The target is a DUF7673 domain-containing protein from an unclassified Phenylobacterium.

Target sequence: MDEETKIALARLVALASEDTSGSRVAANFLLAWWNAAELGGFDPTEMWLLDELAVRDLLQVASFIGRNNVYPDALIGREAILGLIARWRGRVTAD

Starting minibinder sequence: MSAHGPEGREERRRRKRRRLRLRPKLIDLLKRMAAEEKDPFLKRVIQIFIQLQKAAYERVAAEP

Predicted structure:
Amino acid sequence: MDEETKIALARLVALASEDTSGSRVAANFLLAWWNAAELGGFDPTEMWLLDELAVRDLLQVASFIGRNNVYPDALIGREAILGLIARWRGRVTAD
Amino acid sequence: MSAHGPEGREERRRRKRRRLRLRPKLIDLLKRMAAEEKDPFLKRVIQIFIQLQKAAYERVAAEP
């Protein structure tokens, strides 16, 4: 994973751990990447709530997803994903 | 008064109008990003998201 994508992903994870409307959107994107069937897909109208930096970070990560067959728990760890699920979904998804 | 009081309907309409006003700013940002992007793959991804935003606008505008 290239340095620009590492930085973008880290910022999205940090944003997803806050309590703003942008935080919810970042979490929805990350969780849809991990398991959209169980956690919900990503609604592109939610991008209307993101500031410019978050939009740039999301698109950088989306480009990486399009080029690489890897899920986010392999990049940020399973415990980070479970934390986002607990914060934004209130339950644990079966693998 | 119905179970769907006018305050509830007006709040939904206000939220919809606010969201639709934000879309032009996002499209302008995406166009600038695509114009500046040197990586052809990321440029193509940004262009695809421009099309997704057009479709999403039509969907939101059609909501009751």

All structures and binding outcomes described here are computed rather than measured.

The first design, Arg23→Ile, is predicted to bind far more loosely than its parent, the starting minibinder. Arg23, in the binder's first helix, rests against target Trp48, whereas the isoleucine variant cannot be placed reliably on the target. A β-branched side chain may fit poorly beside the indole ring. The parent is retained.

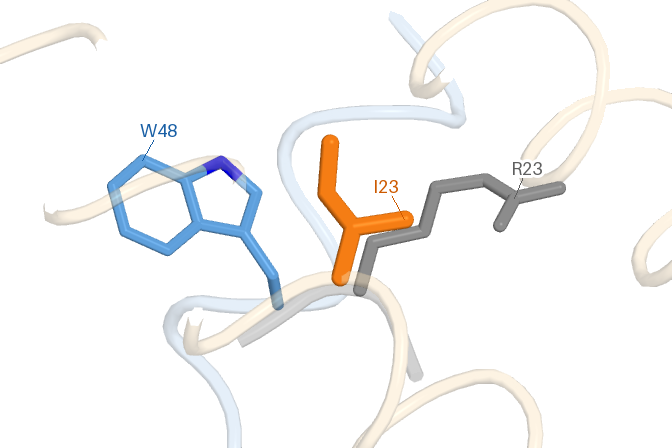
Arg23→Ile beside target Trp48, with the old side chain in gray, the new one in orange and the target in blue. The close-ups each come from a single predicted structure, whose polar contacts are dashed; a bond that most other predictions lack is treated as absent in the text.

Arg23→Ala counts as a large predicted gain and becomes the parent. Alanine preserves the contact with target Trp48, so neither the length nor the charge of arginine is needed. Given the isoleucine result, the position appears to suit a small, helix-favoring residue that lets the ring lie close.

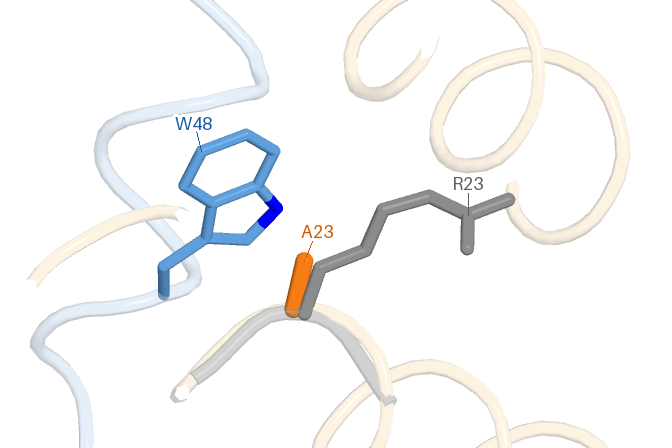
Arg23→Ala beside target Trp48.

Once Asp39→Met is introduced, modelled binding becomes much weaker. Asp39, in the loop between the binder's helices, forms a salt bridge with target Arg67, while methionine only grazes target Ser63 and Arg67. The neutral side chain apparently offers little in exchange for the charge pair, and aspartate stays.

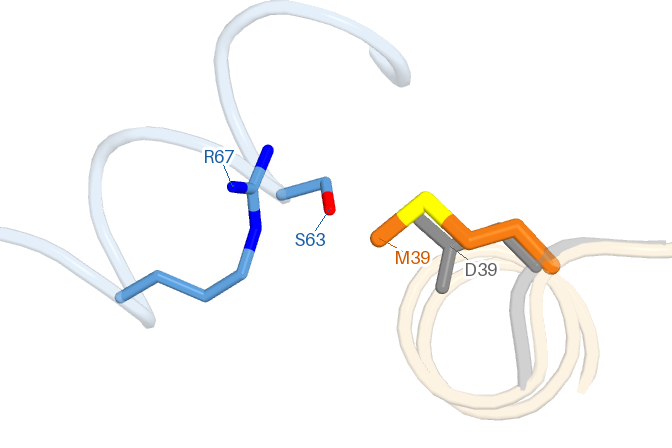
Asp39→Met with target Ser63 and Arg67.

The binder bearing Phe49→Tyr falls far short of the parent in predicted binding. Phe49 projects from the second helix into a hydrophobic patch formed by target Met47, Leu58, Leu59 and Ala62. With tyrosine, no dependable bound arrangement emerges, plausibly because its hydroxyl is costly to bury among nonpolar side chains. Phenylalanine is kept.

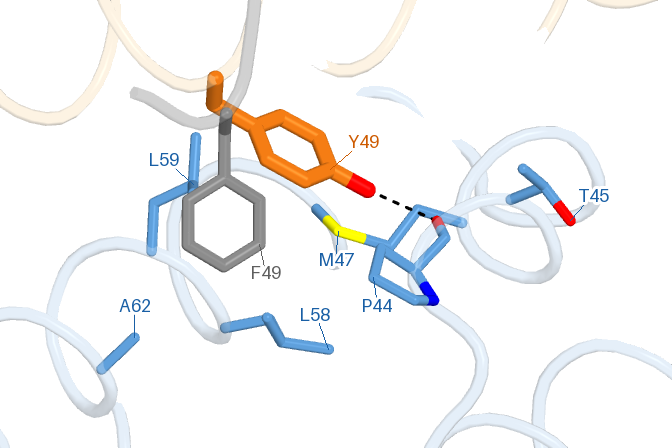
Phe49→Tyr among target Pro44, Thr45, Met47, Leu58, Leu59 and Ala62.

With Ala56→Arg, binding is expected to be far looser, and the substitution is discarded. Ala56, in the second helix, makes only glancing contact with target Thr45 and Trp48, yet arginine leaves the binder's placement uncertain. There may be too little room for a long, charged side chain, since light contact need not imply open space.

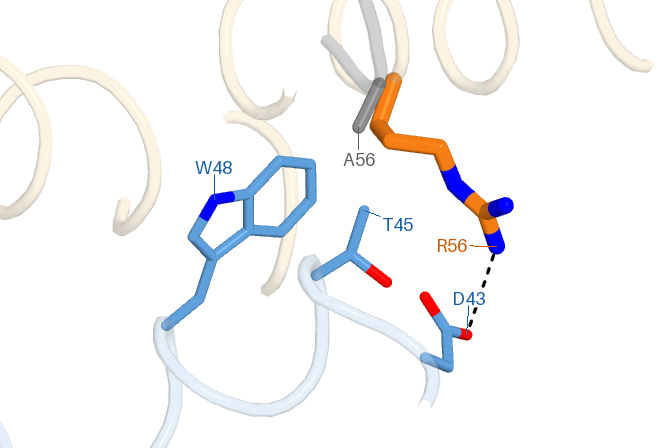
Ala56→Arg near target Asp43, Thr45 and Trp48.

Leu26→Phe amounts to a predicted loss and is not adopted. Either residue reaches from the first helix to target Met47, Trp48 and Val55, but the surroundings shift. Binder Leu22 leaves target Trp48, binder Val45 leaves target Ser63, and binder Phe49 exchanges target Ala62 for Pro44. Binder Arg32 also approaches the like-charged target Arg56. The larger ring seems to fit at its neighbors' expense.

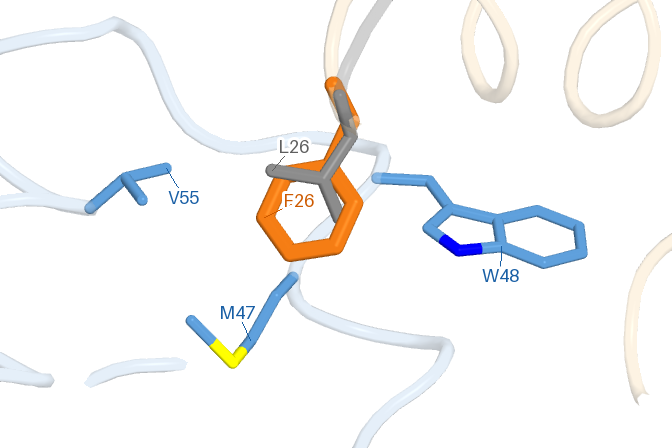
Leu26→Phe against target Met47, Trp48 and Val55.

Introducing Arg19→Thr makes the binder much weaker in the prediction, so arginine remains. Both residues contact target Trp48 from the first helix. With threonine, however, binder Leu22 loses that ring, although binder Leu42 gains target Leu59. A short, β-branched residue may support this helix and its packing less well, though the contact changes are modest for so large an effect.

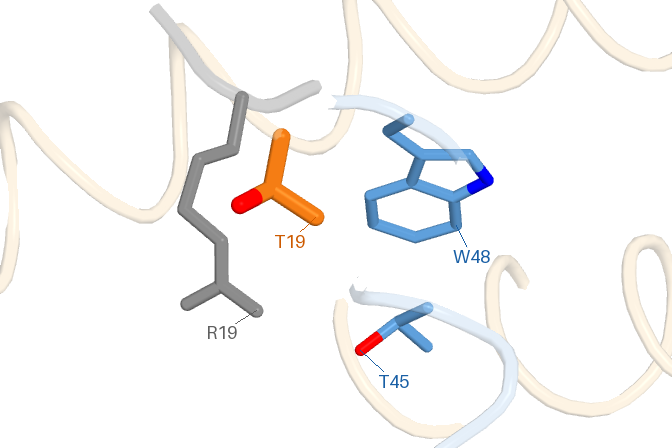
Arg19→Thr with target Thr45 and Trp48.

The design carrying Leu42→Lys outperforms the parent in computed binding and replaces it, with Ala23 retained. Leucine at this second-helix position touches target Ser63. Lysine keeps that contact while also lying against target Gln60 and hydrogen bonding to it, and binder Leu30 and Ile46 now meet target Leu59. An aliphatic stem with a polar tip probably suits this polar border of the hydrophobic patch.

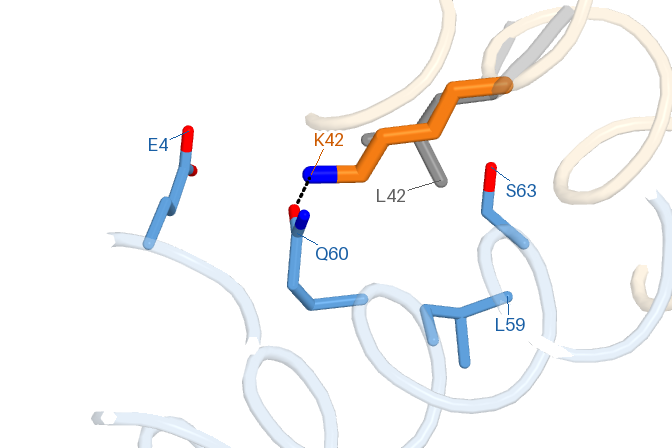
Leu42→Lys with target Glu4, Leu59, Gln60 and Ser63.

The Val60→Asn design is predicted to bind more loosely than this parent and is set aside. Val60, late in the second helix, leans on target Trp48, which asparagine only brushes. A polar amide is presumably a poorer partner for the ring than valine's methyl groups.

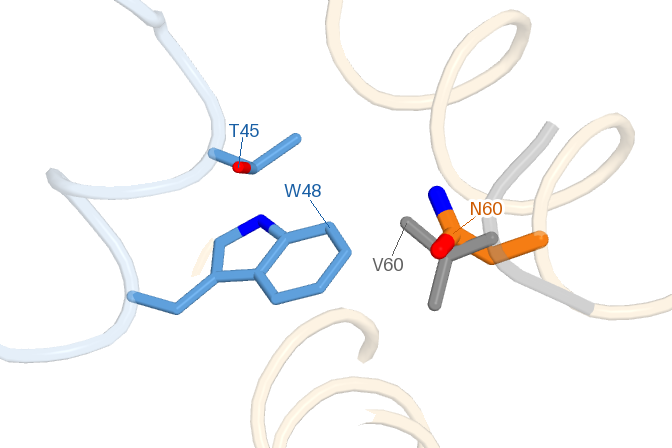
Val60→Asn near target Thr45 and Trp48.

Gln53→Leu registers as a loss in modelled affinity. From the second helix, Gln53 hydrogen bonds to target Trp48 and the backbone of target Pro44. Leucine offers only packing against target Pro44 and Thr45. Binder Phe49 gains target Pro44, but binder Leu22 parts from target Trp48, and binder Leu30 and Ile46 from target Leu59. The amide's directional bonds may therefore help align both helices, and glutamine is retained.

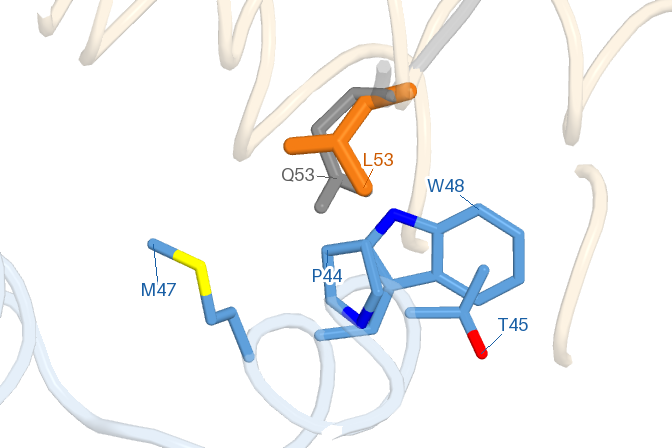
Gln53→Leu among target Pro44, Thr45, Met47 and Trp48.

Once Glu36→Gln is introduced, predicted binding is neither tighter nor weaker, and the parent stands. Glu36, late in the first helix, forms a salt bridge with target Arg56, whereas glutamine finds no lasting partner. A bridge appears between binder Arg59 and target Asp43, so either this compensates or the original pair contributes little.

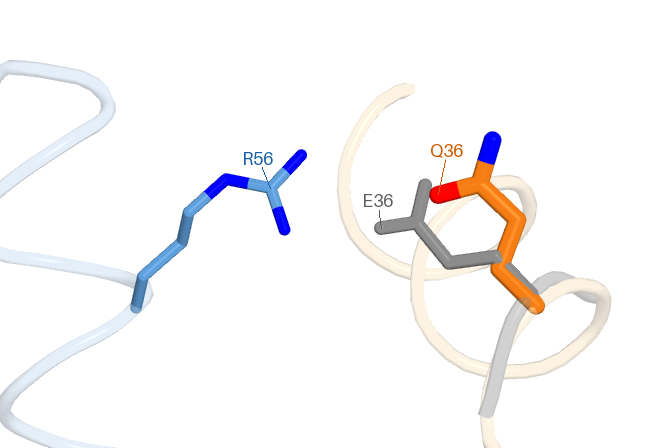
Glu36→Gln beside target Arg56.

The binder bearing Pro24→Ser surpasses the parent in the prediction, and Ser24 is carried forward with Ala23 and Lys42. Neither proline nor serine makes sustained contact with the target, and binder Val60 loses its packing against target Trp48, so the contacts do not explain the gain. Proline lacks a backbone amide hydrogen, and replacing it within the first helix may make that helix more regular.

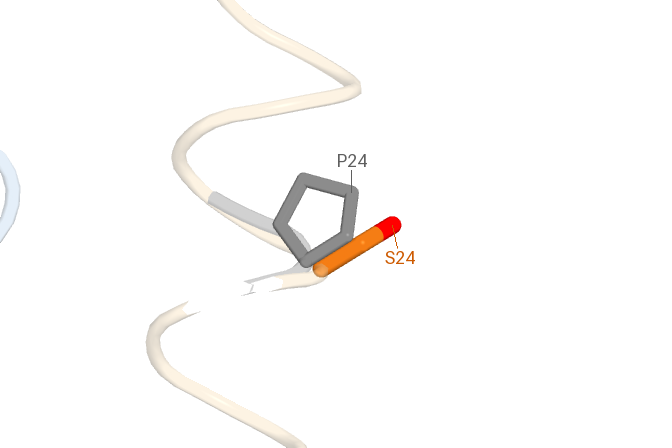
Pro24→Ser, with no target residue near enough to be drawn.

Arg19→Lys is expected to bind on a par with the parent and is not taken up. Lysine lies against target Trp48 as arginine does. Set beside the threonine result, this suggests that the position accepts long, flexible, positive side chains, although the effects of shape and charge are not separated.

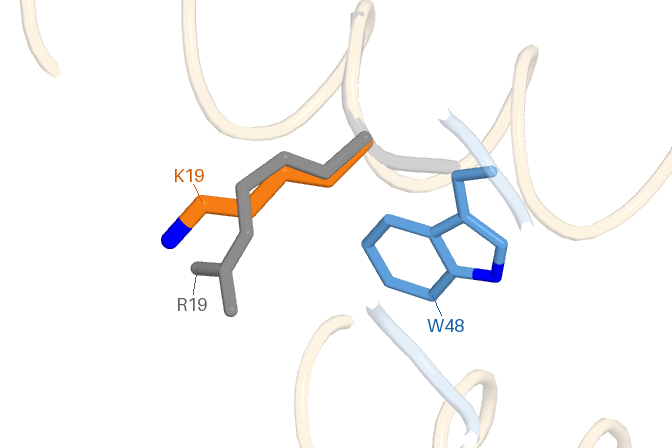
Arg19→Lys beside target Trp48.

Val45→Gln represents a large predicted loss, and valine stays. Glutamine keeps this second-helix position in contact with target Ser63 and adds a hydrogen bond to it. Binder Arg32 also pairs with target Glu52, and binder Val60 returns to target Trp48. However, binder Lys42, Ile46 and Phe49 lose packing against target Gln60, Leu59 and Leu58, respectively. The longer side chain seems to disturb central packing worth more than the added contacts.

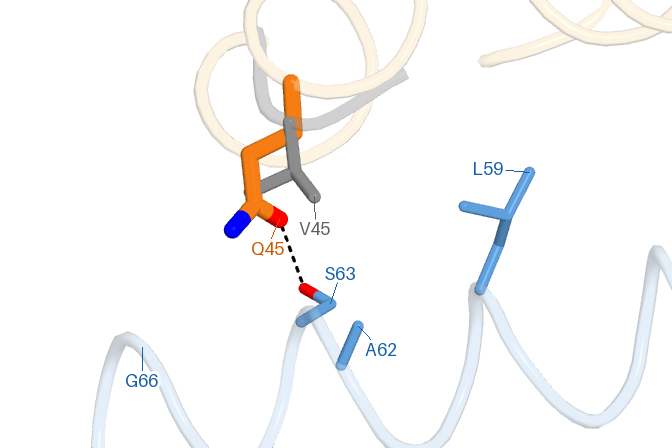
Val45→Gln with target Leu59, Ala62, Ser63 and Gly66.

When Glu36→Gln is introduced into the parent that now carries Ser24, computed binding is again essentially unchanged, and glutamate is kept. The salt bridge with target Arg56 dwindles to a marginal contact, this time with no new bridge elsewhere. The pair thus appears dispensable, unlike that between binder Asp39 and target Arg67.

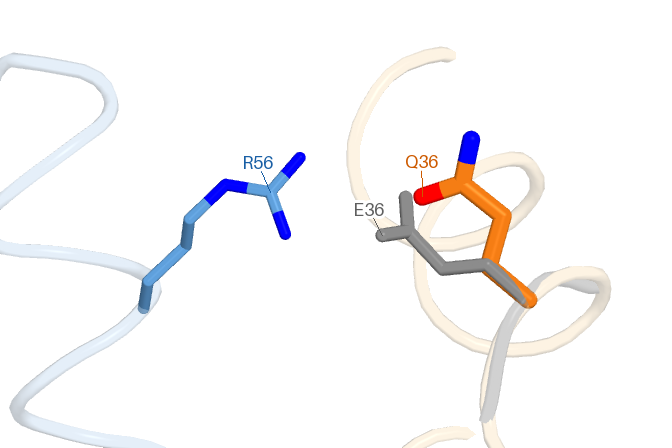
Glu36→Gln shown with target Arg56.

The design carrying Leu29→Ile is predicted to perform like the parent, which remains in place. Leu29, in the first helix, contacts target Glu52 and Val55, while isoleucine keeps only the former. Binder Arg32 gains a salt bridge with target Glu52 but also nears the positive target Arg56. These changes may offset one another, or each may be minor.

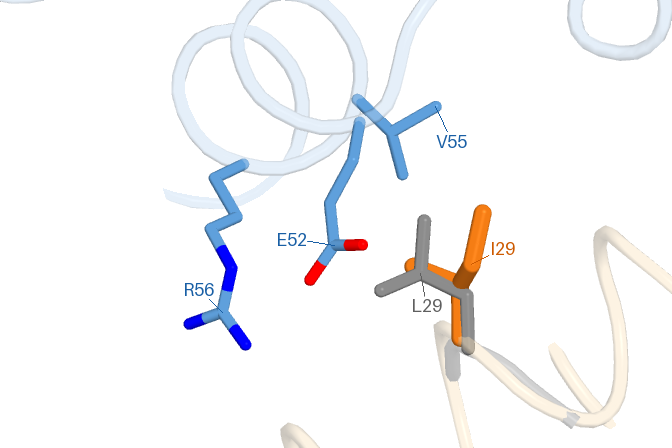
Leu29→Ile with target Glu52, Val55 and Arg56.

With Phe41→Tyr, modelled affinity is level with the parent's, and the substitution is not kept. Both rings, early in the second helix, lie across target Ser63, Gly66 and Arg67, and tyrosine adds a hydrogen bond to the backbone of that glycine. The bond may merely repay the cost of removing water from the hydroxyl, a group tolerated here far better than at binder position 49.

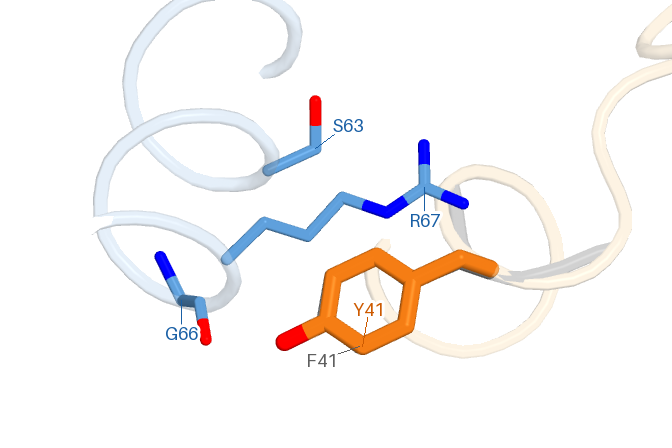
Phe41→Tyr against target Ser63, Gly66 and Arg67.

Leu30→Lys counts as a severe predicted loss and is rejected. Leu30 meets target Leu59 from the first helix, and the lysine variant yields no trustworthy model of the complex. In contrast to binder Lys42, which finds a polar partner, this lysine probably brings its charge into a nonpolar part of the interface.

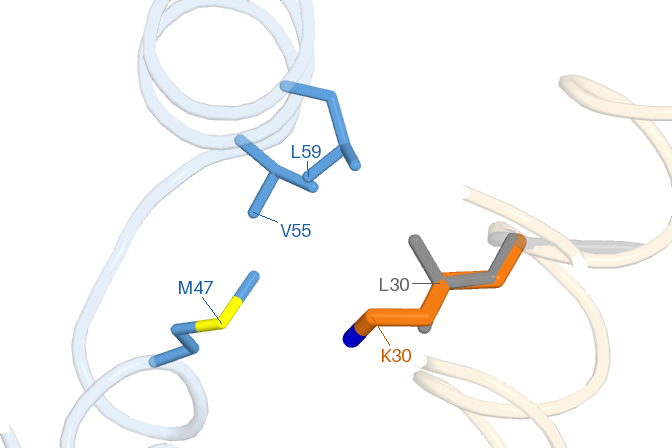
Leu30→Lys laid onto the parent's pose, with target Met47, Val55 and Leu59.

The best design overall is Arg23→Ala + Pro24→Ser + Leu42→Lys, which is predicted to bind far better than the starting minibinder and has a confidently modelled interface.

Final sequence: MSAHGPEGREERRRRKRRRLRLASKLIDLLKRMAAEEKDPFKKRVIQIFIQLQKAAYERVAAEP

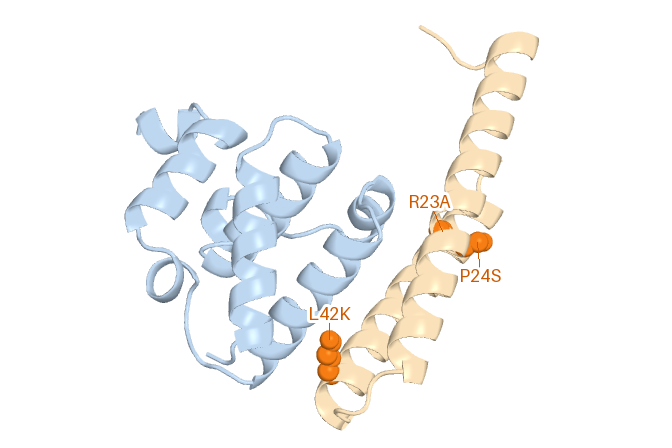
The final complex, with the target in pale blue, the binder in pale orange and the side chains that differ from the start as orange spheres.

The predictions favor a binder whose helices cover target Trp48 and the adjoining hydrophobic surface of Met47, Val55, Leu58, Leu59 and Ala62. On the binder, this means leucines at 26 and 30, phenylalanine at 49 and a compact valine at 45. Around the target's tryptophan, they favor alanines at binder positions 23 and 56, arginine or lysine at 19, and valine over asparagine at 60, with serine preferred to proline in the helix at 24. The polar contacts that appear most useful join binder Gln53 to target Pro44 and Trp48, binder Lys42 to target Gln60, and binder Asp39 to target Arg67.

Binder positions 29, 36 and 41 tolerate the conservative substitutions tried. The predictions disfavor β-branching at 19 and 23, added bulk at 26, 45 and 56, polar or charged groups at 30 and 49, and hydrophobic replacements at 39 and 53. An extra hydrogen bond is not sufficient in itself, and appears most valuable when the surrounding packing improves with it.